# Side-chain changes in a minibinder against a Paenibacillus HxlR-type protein

Target, an HTH hxlR-type domain-containing protein from Paenibacillus: MRTDGRPEKDISVTVCSYSLALDVIANKWKPLVIYALENGSQRYGDMKRRIEGVVPENGLTETLRGMERDGLVVRKVHPAVPPAVEYTLTPLGRTLIEPLQALHVWAKAHHEDVLSARERYDGQDGQDGQTGGA

Starting design, a 90-residue minibinder: MTKKEKMEELIKIASKYMDEKDMEKLLKLYYEMVEEGNFGNKEELIDSILSIEDMAVQKSKNSDLSEEELYEIMNDILKLDDFYKNIDKN

The predicted pose of the binder on its target:
Amino acid sequence: MRTDGRPEKDISVTVCSYSLALDVIANKWKPLVIYALENGSQRYGDMKRRIEGVVPENGLTETLRGMERDGLVVRKVHPAVPPAVEYTLTPLGRTLIEPLQALHVWAKAHHEDVLSARERYDGQDGQDGQTGGA
Amino acid sequence: MTKKEKMEELIKIASKYMDEKDMEKLLKLYYEMVEEGNFGNKEELIDSILSIEDMAVQKSKNSDLSEEELYEIMNDILKLDDFYKNIDKN
């Protein structure tokens, strides 16, 4: 029994932290939103037009609400004349730019290798293989 | 305010900004949510709210608007913001 309060990393604590990170980023549309907001605030209509045809009709709203809930994005109504409504990355949201950029770089470098491996796996009963039917 | 009354107010605001095609879509959603009790399309309702709000903001940038017209648009935006913030509070 350990009662000394010493911070010991075990696999279950690491898995919980990893699972939280995945939950925060697991919407495949979040990188697109972060990319759209990386250089400044954007209004909803502009973001919607940038992702039109790529993201399912409800994907942007679900993503923005999830990011608001997680504290990654703020939606601000500016009651000026004329009024404005903008989405902005929070400081917490900006911390995701670097990790996501690293994933993007990896994917760019290895995408075709992954696809080739999948094709080979899916064709394992190849030309010189047996007719495994029945 | 009931869900039906909230939706009717949203439709009233939407009629100021949306074209006929988008209005038909919103009215169909109203029927599904209010008359048939089908609330599974909440994300589509949210997209409508945010789109109407964006259209209102864009309309407010017209330099020919009177001060009274600008305040009406601002009031609509604030109501849409309230709908957005409270959509999950049932």

The site on the target spans a helical face (including Y44, K48, N58, T61, E62, R65 and E68), the nearby loop residue R43, strands bearing R75, V77, A84 and V85, and a proline-rich loop from P79 to P83. The binder meets it mainly with helices 3 and 4.

All structures and binding effects described here are computed, not measured. Each step alters the parent, the best design so far, and is compared with it. Target residues are labelled as such, and all others belong to the binder.

## The helical face and the adjoining strand

Step 1 combines E44->A in helix 3 with Y71->F in helix 4 and is predicted to stabilize the complex. E44 lies near the like-charged target E57, whereas alanine is neutral and only grazes target N58. Position 71 has no lasting contact with either ring. Relief of repulsion is a plausible cause, although the changes are not tested separately. Both pass into the new parent.

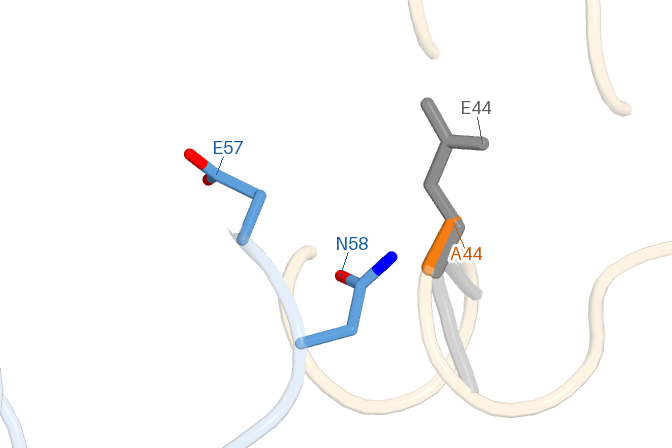
E44->A near target E57 and N58, with the old side chain in gray, the new one in orange and target residues in blue. The close-ups each come from a single predicted structure, whose polar contacts are dashed; the discussion ignores those that don't recur across predictions.

Step 2 pairs E43->K in helix 3 with D88->F in the loop after helix 4, and the predicted effect is strongly negative. In the parent, both acids form salt bridges with target R65. E43 also rests against target N58 and E62 and hydrogen-bonds to target T61 and the E62 backbone. The variant cannot be placed reliably on the target, perhaps because R65 loses these partners and faces a positive charge instead. The parent is kept.

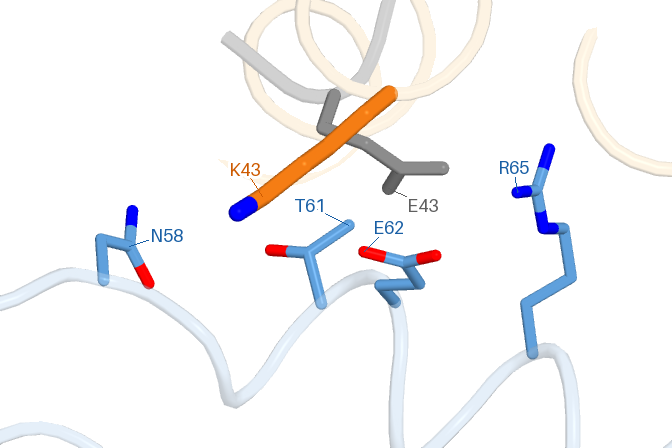
E43->K with target N58, T61, E62 and R65.

In step 3, Y84->S in helix 4 makes the design much less likely to bind, by the model. The tyrosine lies against target R65, E68 and R75 and hydrogen-bonds to E68. Serine retains a hydroxyl but probably lacks the reach and surface to span these residues, and no dependable binding geometry emerges. Y84 stays.

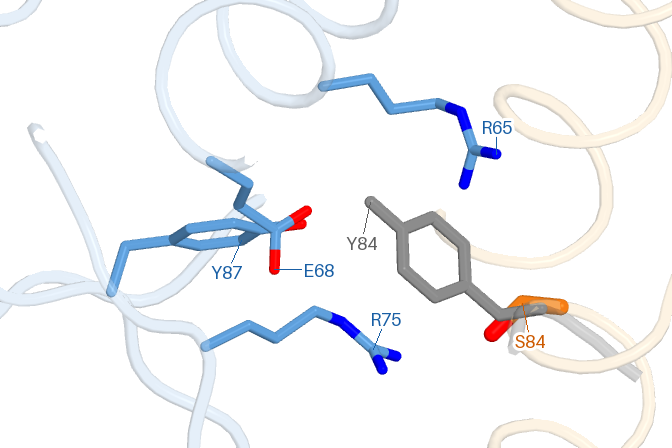
Y84->S with target R65, E68, R75 and Y87.

Step 4 introduces L50->M in helix 3 and D81->E in helix 4, which together are predicted to diminish binding sharply. L50 contacts target Y44 and R75, while D81 pairs with the charge of R75 and touches target V77. The variant's placement is uncertain, and the cost cannot be assigned to either change. Both preserve chemical class, which suggests that shape or length matters around target R75. Neither is adopted.

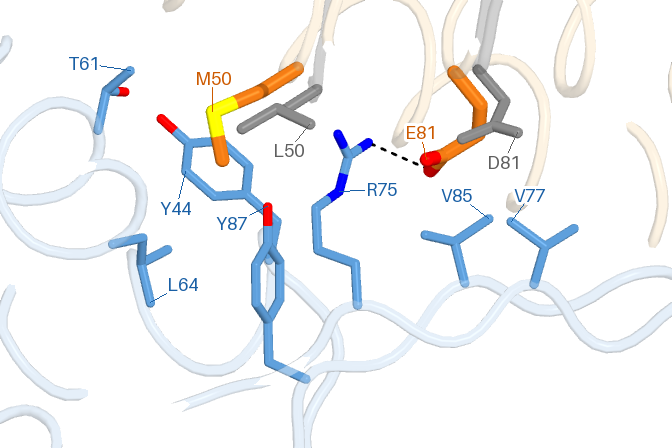
L50->M and D81->E with target Y44, T61, R75 and V77.

Step 5, L50->G, is predicted to destabilize the complex. Glycine gives up the leucine's packing against target Y44 and R75 and merely brushes target Y44 and T61. Nearby, E43 loses its hydrogen bonds to target T61 and E62, while D47 gains one to the T61 backbone. Glycine probably leaves a gap and may also loosen the helix, so leucine remains.

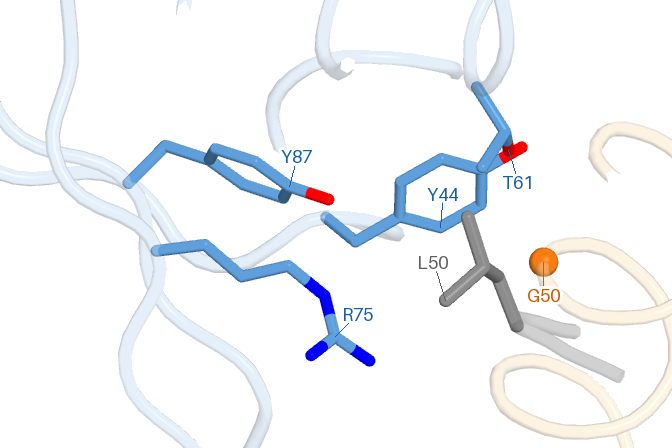
L50->G with target Y44, T61, R75 and Y87.

## The strands and their flanking contacts

For step 6, I77->V in helix 4, the predicted effect is positive. Both side chains contact target P83, so the visible differences lie elsewhere: V57 shifts from target V85 to P83, and L78 gains contact with target P79. Removing a methyl group may let the loop settle more closely against the binder. This design becomes the parent.

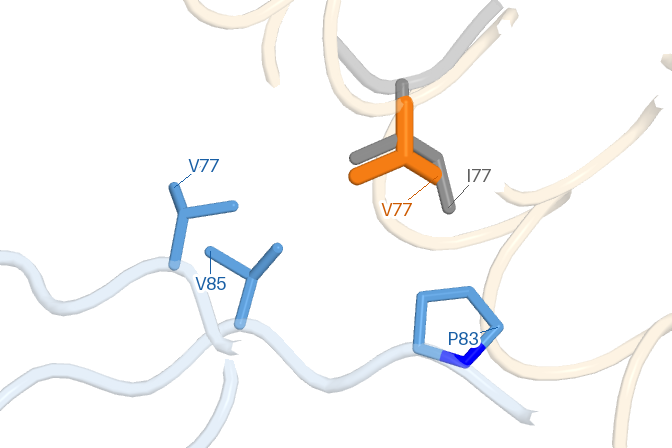
I77->V with target V77, P83 and V85.

Step 7 joins E53->M in helix 3 to L70->F in helix 4 and is predicted to destabilize the complex severely. E53 forms a salt bridge with target R75 and touches target V85, but methionine makes only glancing contact with R75. F70 adds target P82 to the leucine's contact with target V81, while binder V77 loses target P83. The missing salt bridge is a likely contributor, though the larger ring may share the cost. The pair is discarded.

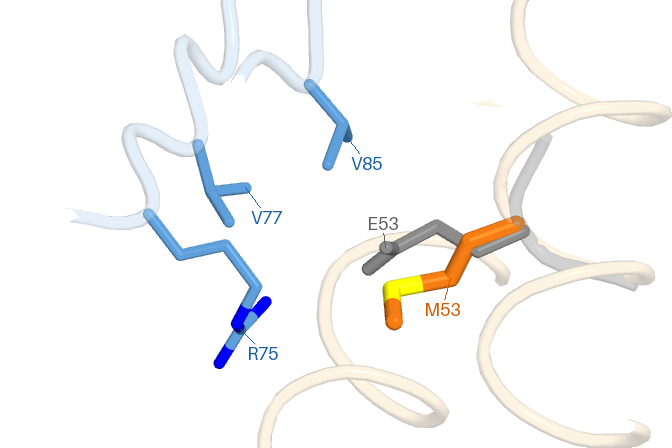
E53->M with target R75, V77 and V85.

With I46->E and S51->W, both in helix 3, step 8 is less likely to bind, by the model. I46 lies against target T61 and R65; glutamate gains a salt bridge to R65 but loses T61. Tryptophan covers target Y44 and K48, which serine only skims. Meanwhile, D47 replaces E43 as a hydrogen-bond partner of target T61, and D54 no longer packs against target R43. The added contacts apparently fail to offset the disturbance, and the parent stands.

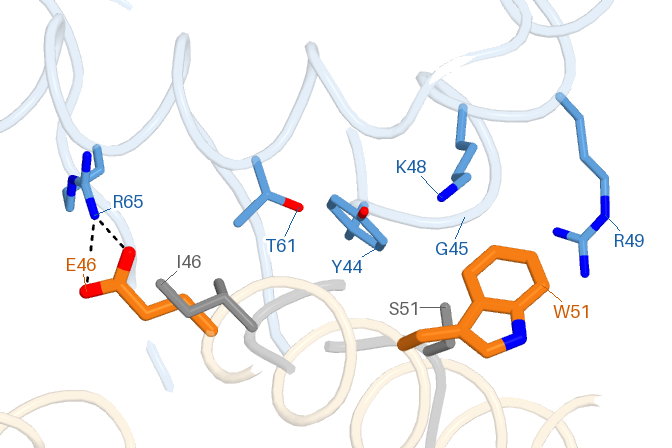
I46->E and S51->W with target Y44, K48, T61 and R65.

Step 9, D81->L, has a strongly negative predicted effect. Leucine keeps the contact with target V77 and adds target P83, but cannot form the salt bridge to target R75. L50 also loses contact with that arginine. Extra nonpolar contact seems a poor substitute for a well-placed carboxylate, and D81 is retained.

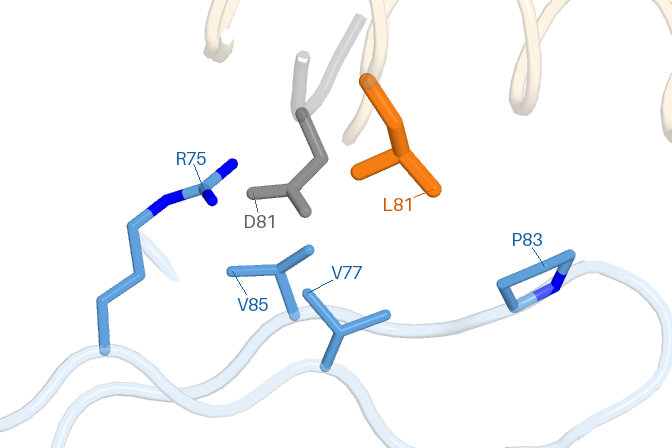
D81->L with target R75, V77, P83 and V85.

In step 10, Y84->Q is predicted to diminish binding. Glutamine still reaches target R75 but loses target R65 and E68, including the hydrogen bond to E68. It fares less poorly than serine, consistent with a position that needs both reach and a broad surface. The tyrosine is kept.

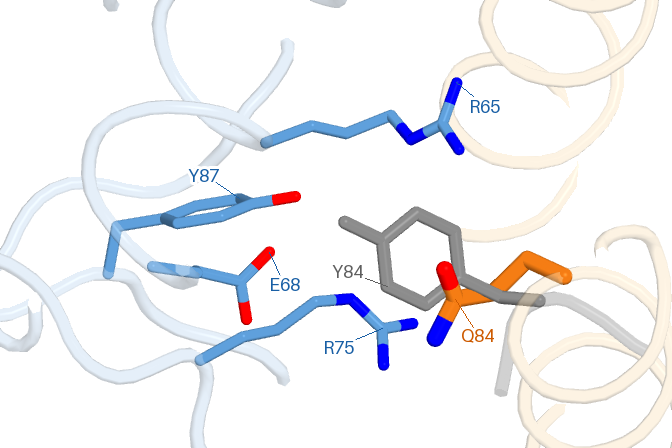
Y84->Q with target R65, E68, R75 and Y87.

Step 11 makes V57->L in helix 3, and the predicted effect is negative. Leucine adds target V85 to the valine's contacts with target P83 and A84. Further along the helix, however, D47 loses its salt bridge to target K48 and takes over from E43 in hydrogen-bonding to target T61. The extra bulk may shift the helix, and the change is dropped.

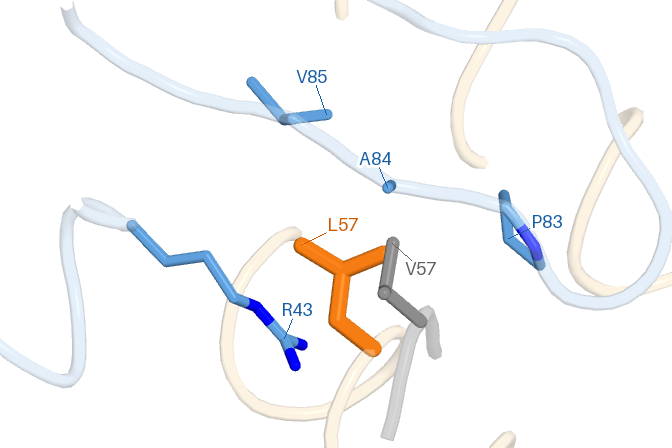
V57->L with target R43, P83, A84 and V85.

Step 12, E53->F, leaves the design far less likely to bind, by the model. A bulky neutral ring replaces the acid that pairs with target R75 beside V85, and the binder has no well-defined placement. Made alone, this change supports the inference from step 7 that the position needs its charge. E53 stays.

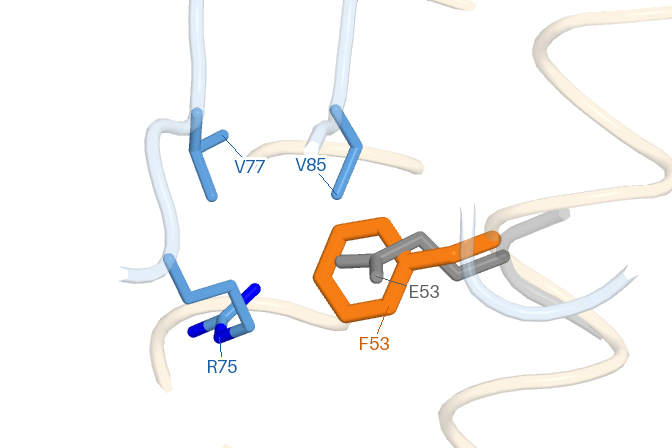
E53->F with target R75, V77 and V85.

## The proline-rich loop and the middle of helix 3

In step 13, M74->R in helix 4 is predicted to boost binding. Arginine preserves the methionine's contacts with target P79, V81 and P83 and adds a hydrogen bond to the P79 backbone. Its long aliphatic stem and polar tip appear to suit a nonpolar loop with exposed carbonyls. Although L50 loses contact with target R75, this design is the new parent.

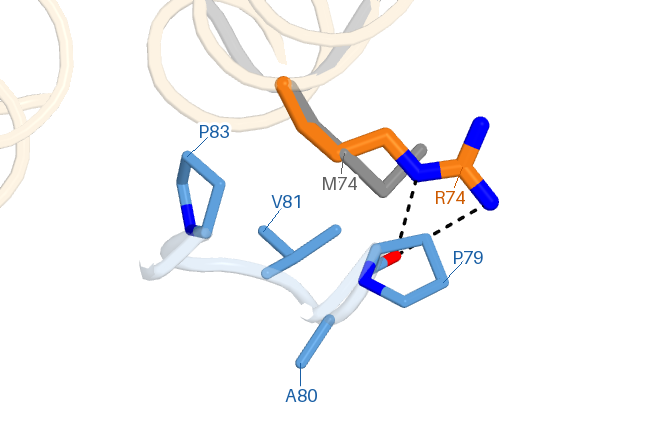
M74->R with target P79, A80, V81 and P83.

Step 14 tries R74->Y, which is predicted to destabilize the complex. Tyrosine touches target P79, A80 and V81 but loses target P83 and the backbone hydrogen bond. I73 and L78 also lose their contacts with the loop, suggesting that a rigid ring fits it less closely. Arginine is retained.

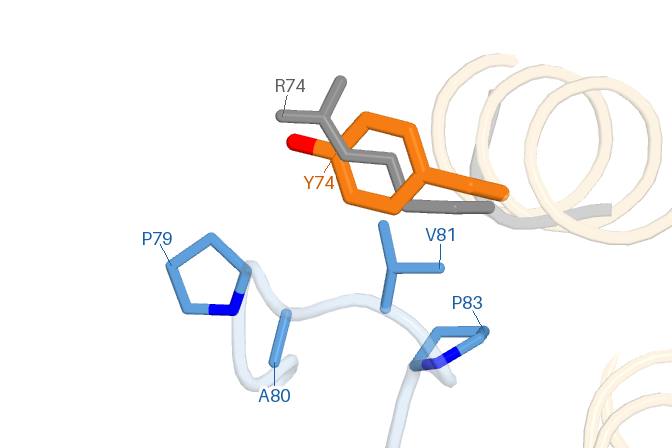
R74->Y with target P79, A80, V81 and P83.

The predicted effect of step 15, L50->F, is negative. In this parent, leucine contacts target Y44, and phenylalanine extends to target T61 and R75 as well, while E43 loses target N58. These contacts do not clearly explain the result. Together with step 5, it suggests a preference for a medium-sized side chain, and L50 remains.

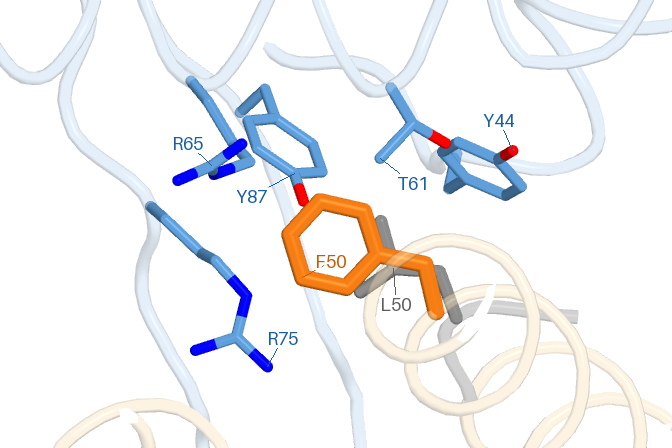
L50->F with target Y44, T61, R65, R75 and Y87.

Step 16 changes binder V77->L and is predicted to diminish binding greatly. Valine sits against target P83, whereas the leucine variant finds no convincing position on the target. Valine outperforms isoleucine, and leucine does poorly, so this space seems to favor a small side chain branched close to the backbone. Valine is kept.

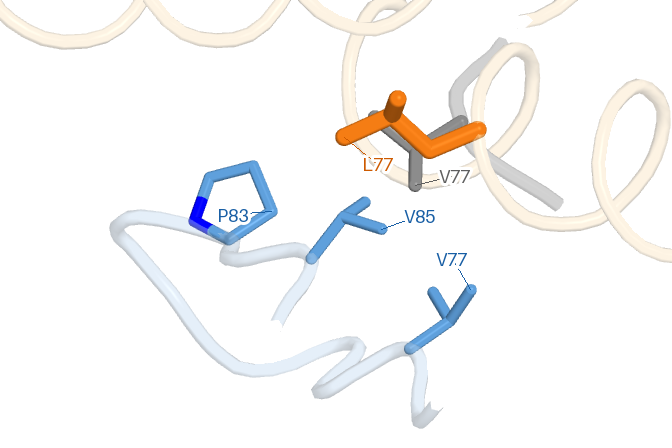
Binder V77->L with target V77, P83 and V85.

Step 17 combines F71->G and R74->S and is less likely to bind, by the model. Position 71 makes only marginal contact with target V81 before and after. Serine hydrogen-bonds to the backbone of target P79 and A80 and touches P83, but lacks the arginine's packing against P79 and V81. Either that loss or a glycine within helix 4 could be responsible. Neither change is carried forward.

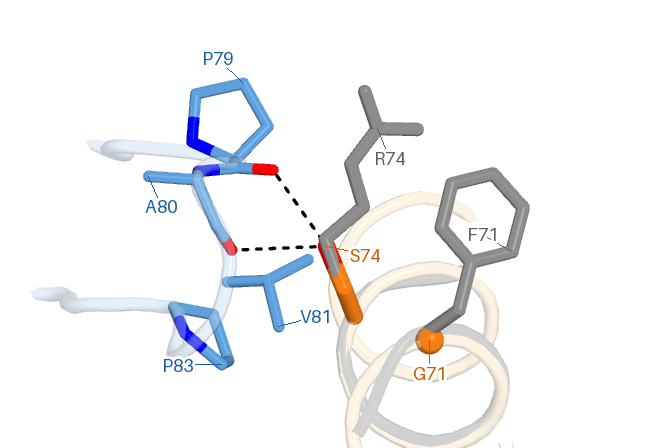
R74->S and F71->G with target P79, A80, V81 and P83.

In step 18, R74->W is predicted to diminish binding. Tryptophan keeps the backbone hydrogen bond to target P79 and the contacts with target P79 and V81. Like tyrosine, though, it loses target P83, and I73 and L78 lose their loop contacts. The hydrogen bond therefore seems insufficient without a close fit to the loop, and the parent is unchanged.

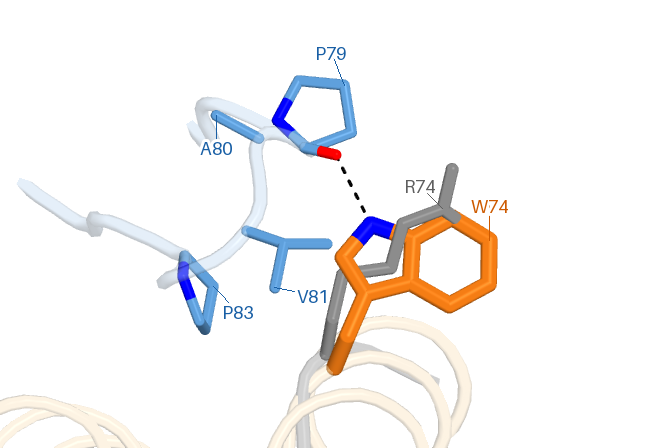
R74->W with target P79, A80, V81 and P83.

## The interface as a whole

The best design is that of step 13, carrying E44->A, Y71->F, M74->R and I77->V. It is much more likely to bind than the starting design, by the model, and its interface is predicted with confidence.

Final design: MTKKEKMEELIKIASKYMDEKDMEKLLKLYYEMVEEGNFGNKEALIDSILSIEDMAVQKSKNSDLSEEELFEIRNDVLKLDDFYKNIDKN

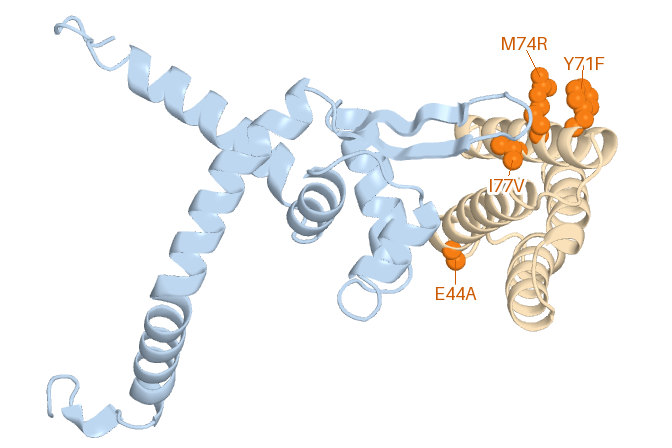
The final complex, with the target in pale blue, the binder in pale orange and side chains that differ from the start as orange spheres.

The predictions favor acids facing the target's basic residues. E53 and D81 pair with target R75, and nonpolar replacements at either position are costly. E43 and D88 pair with target R65, though they are changed only together. D47 and D54 meet target K48 and R43 but are never varied. Near target E57, a neutral residue at position 44 appears preferable to an acid.

Elsewhere, the predictions favor a matched shape: tyrosine at 84 across target R65, E68 and R75, leucine at 50 against target Y44, and valines at 57 and 77 beside target P83. At 74 they favor a long, flexible arginine that both follows the loop and hydrogen-bonds to its backbone. They argue against shrinking positions 50 or 84, enlarging 50, 57 or 77, and placing an aromatic ring at 74, even where the substitution adds contacts.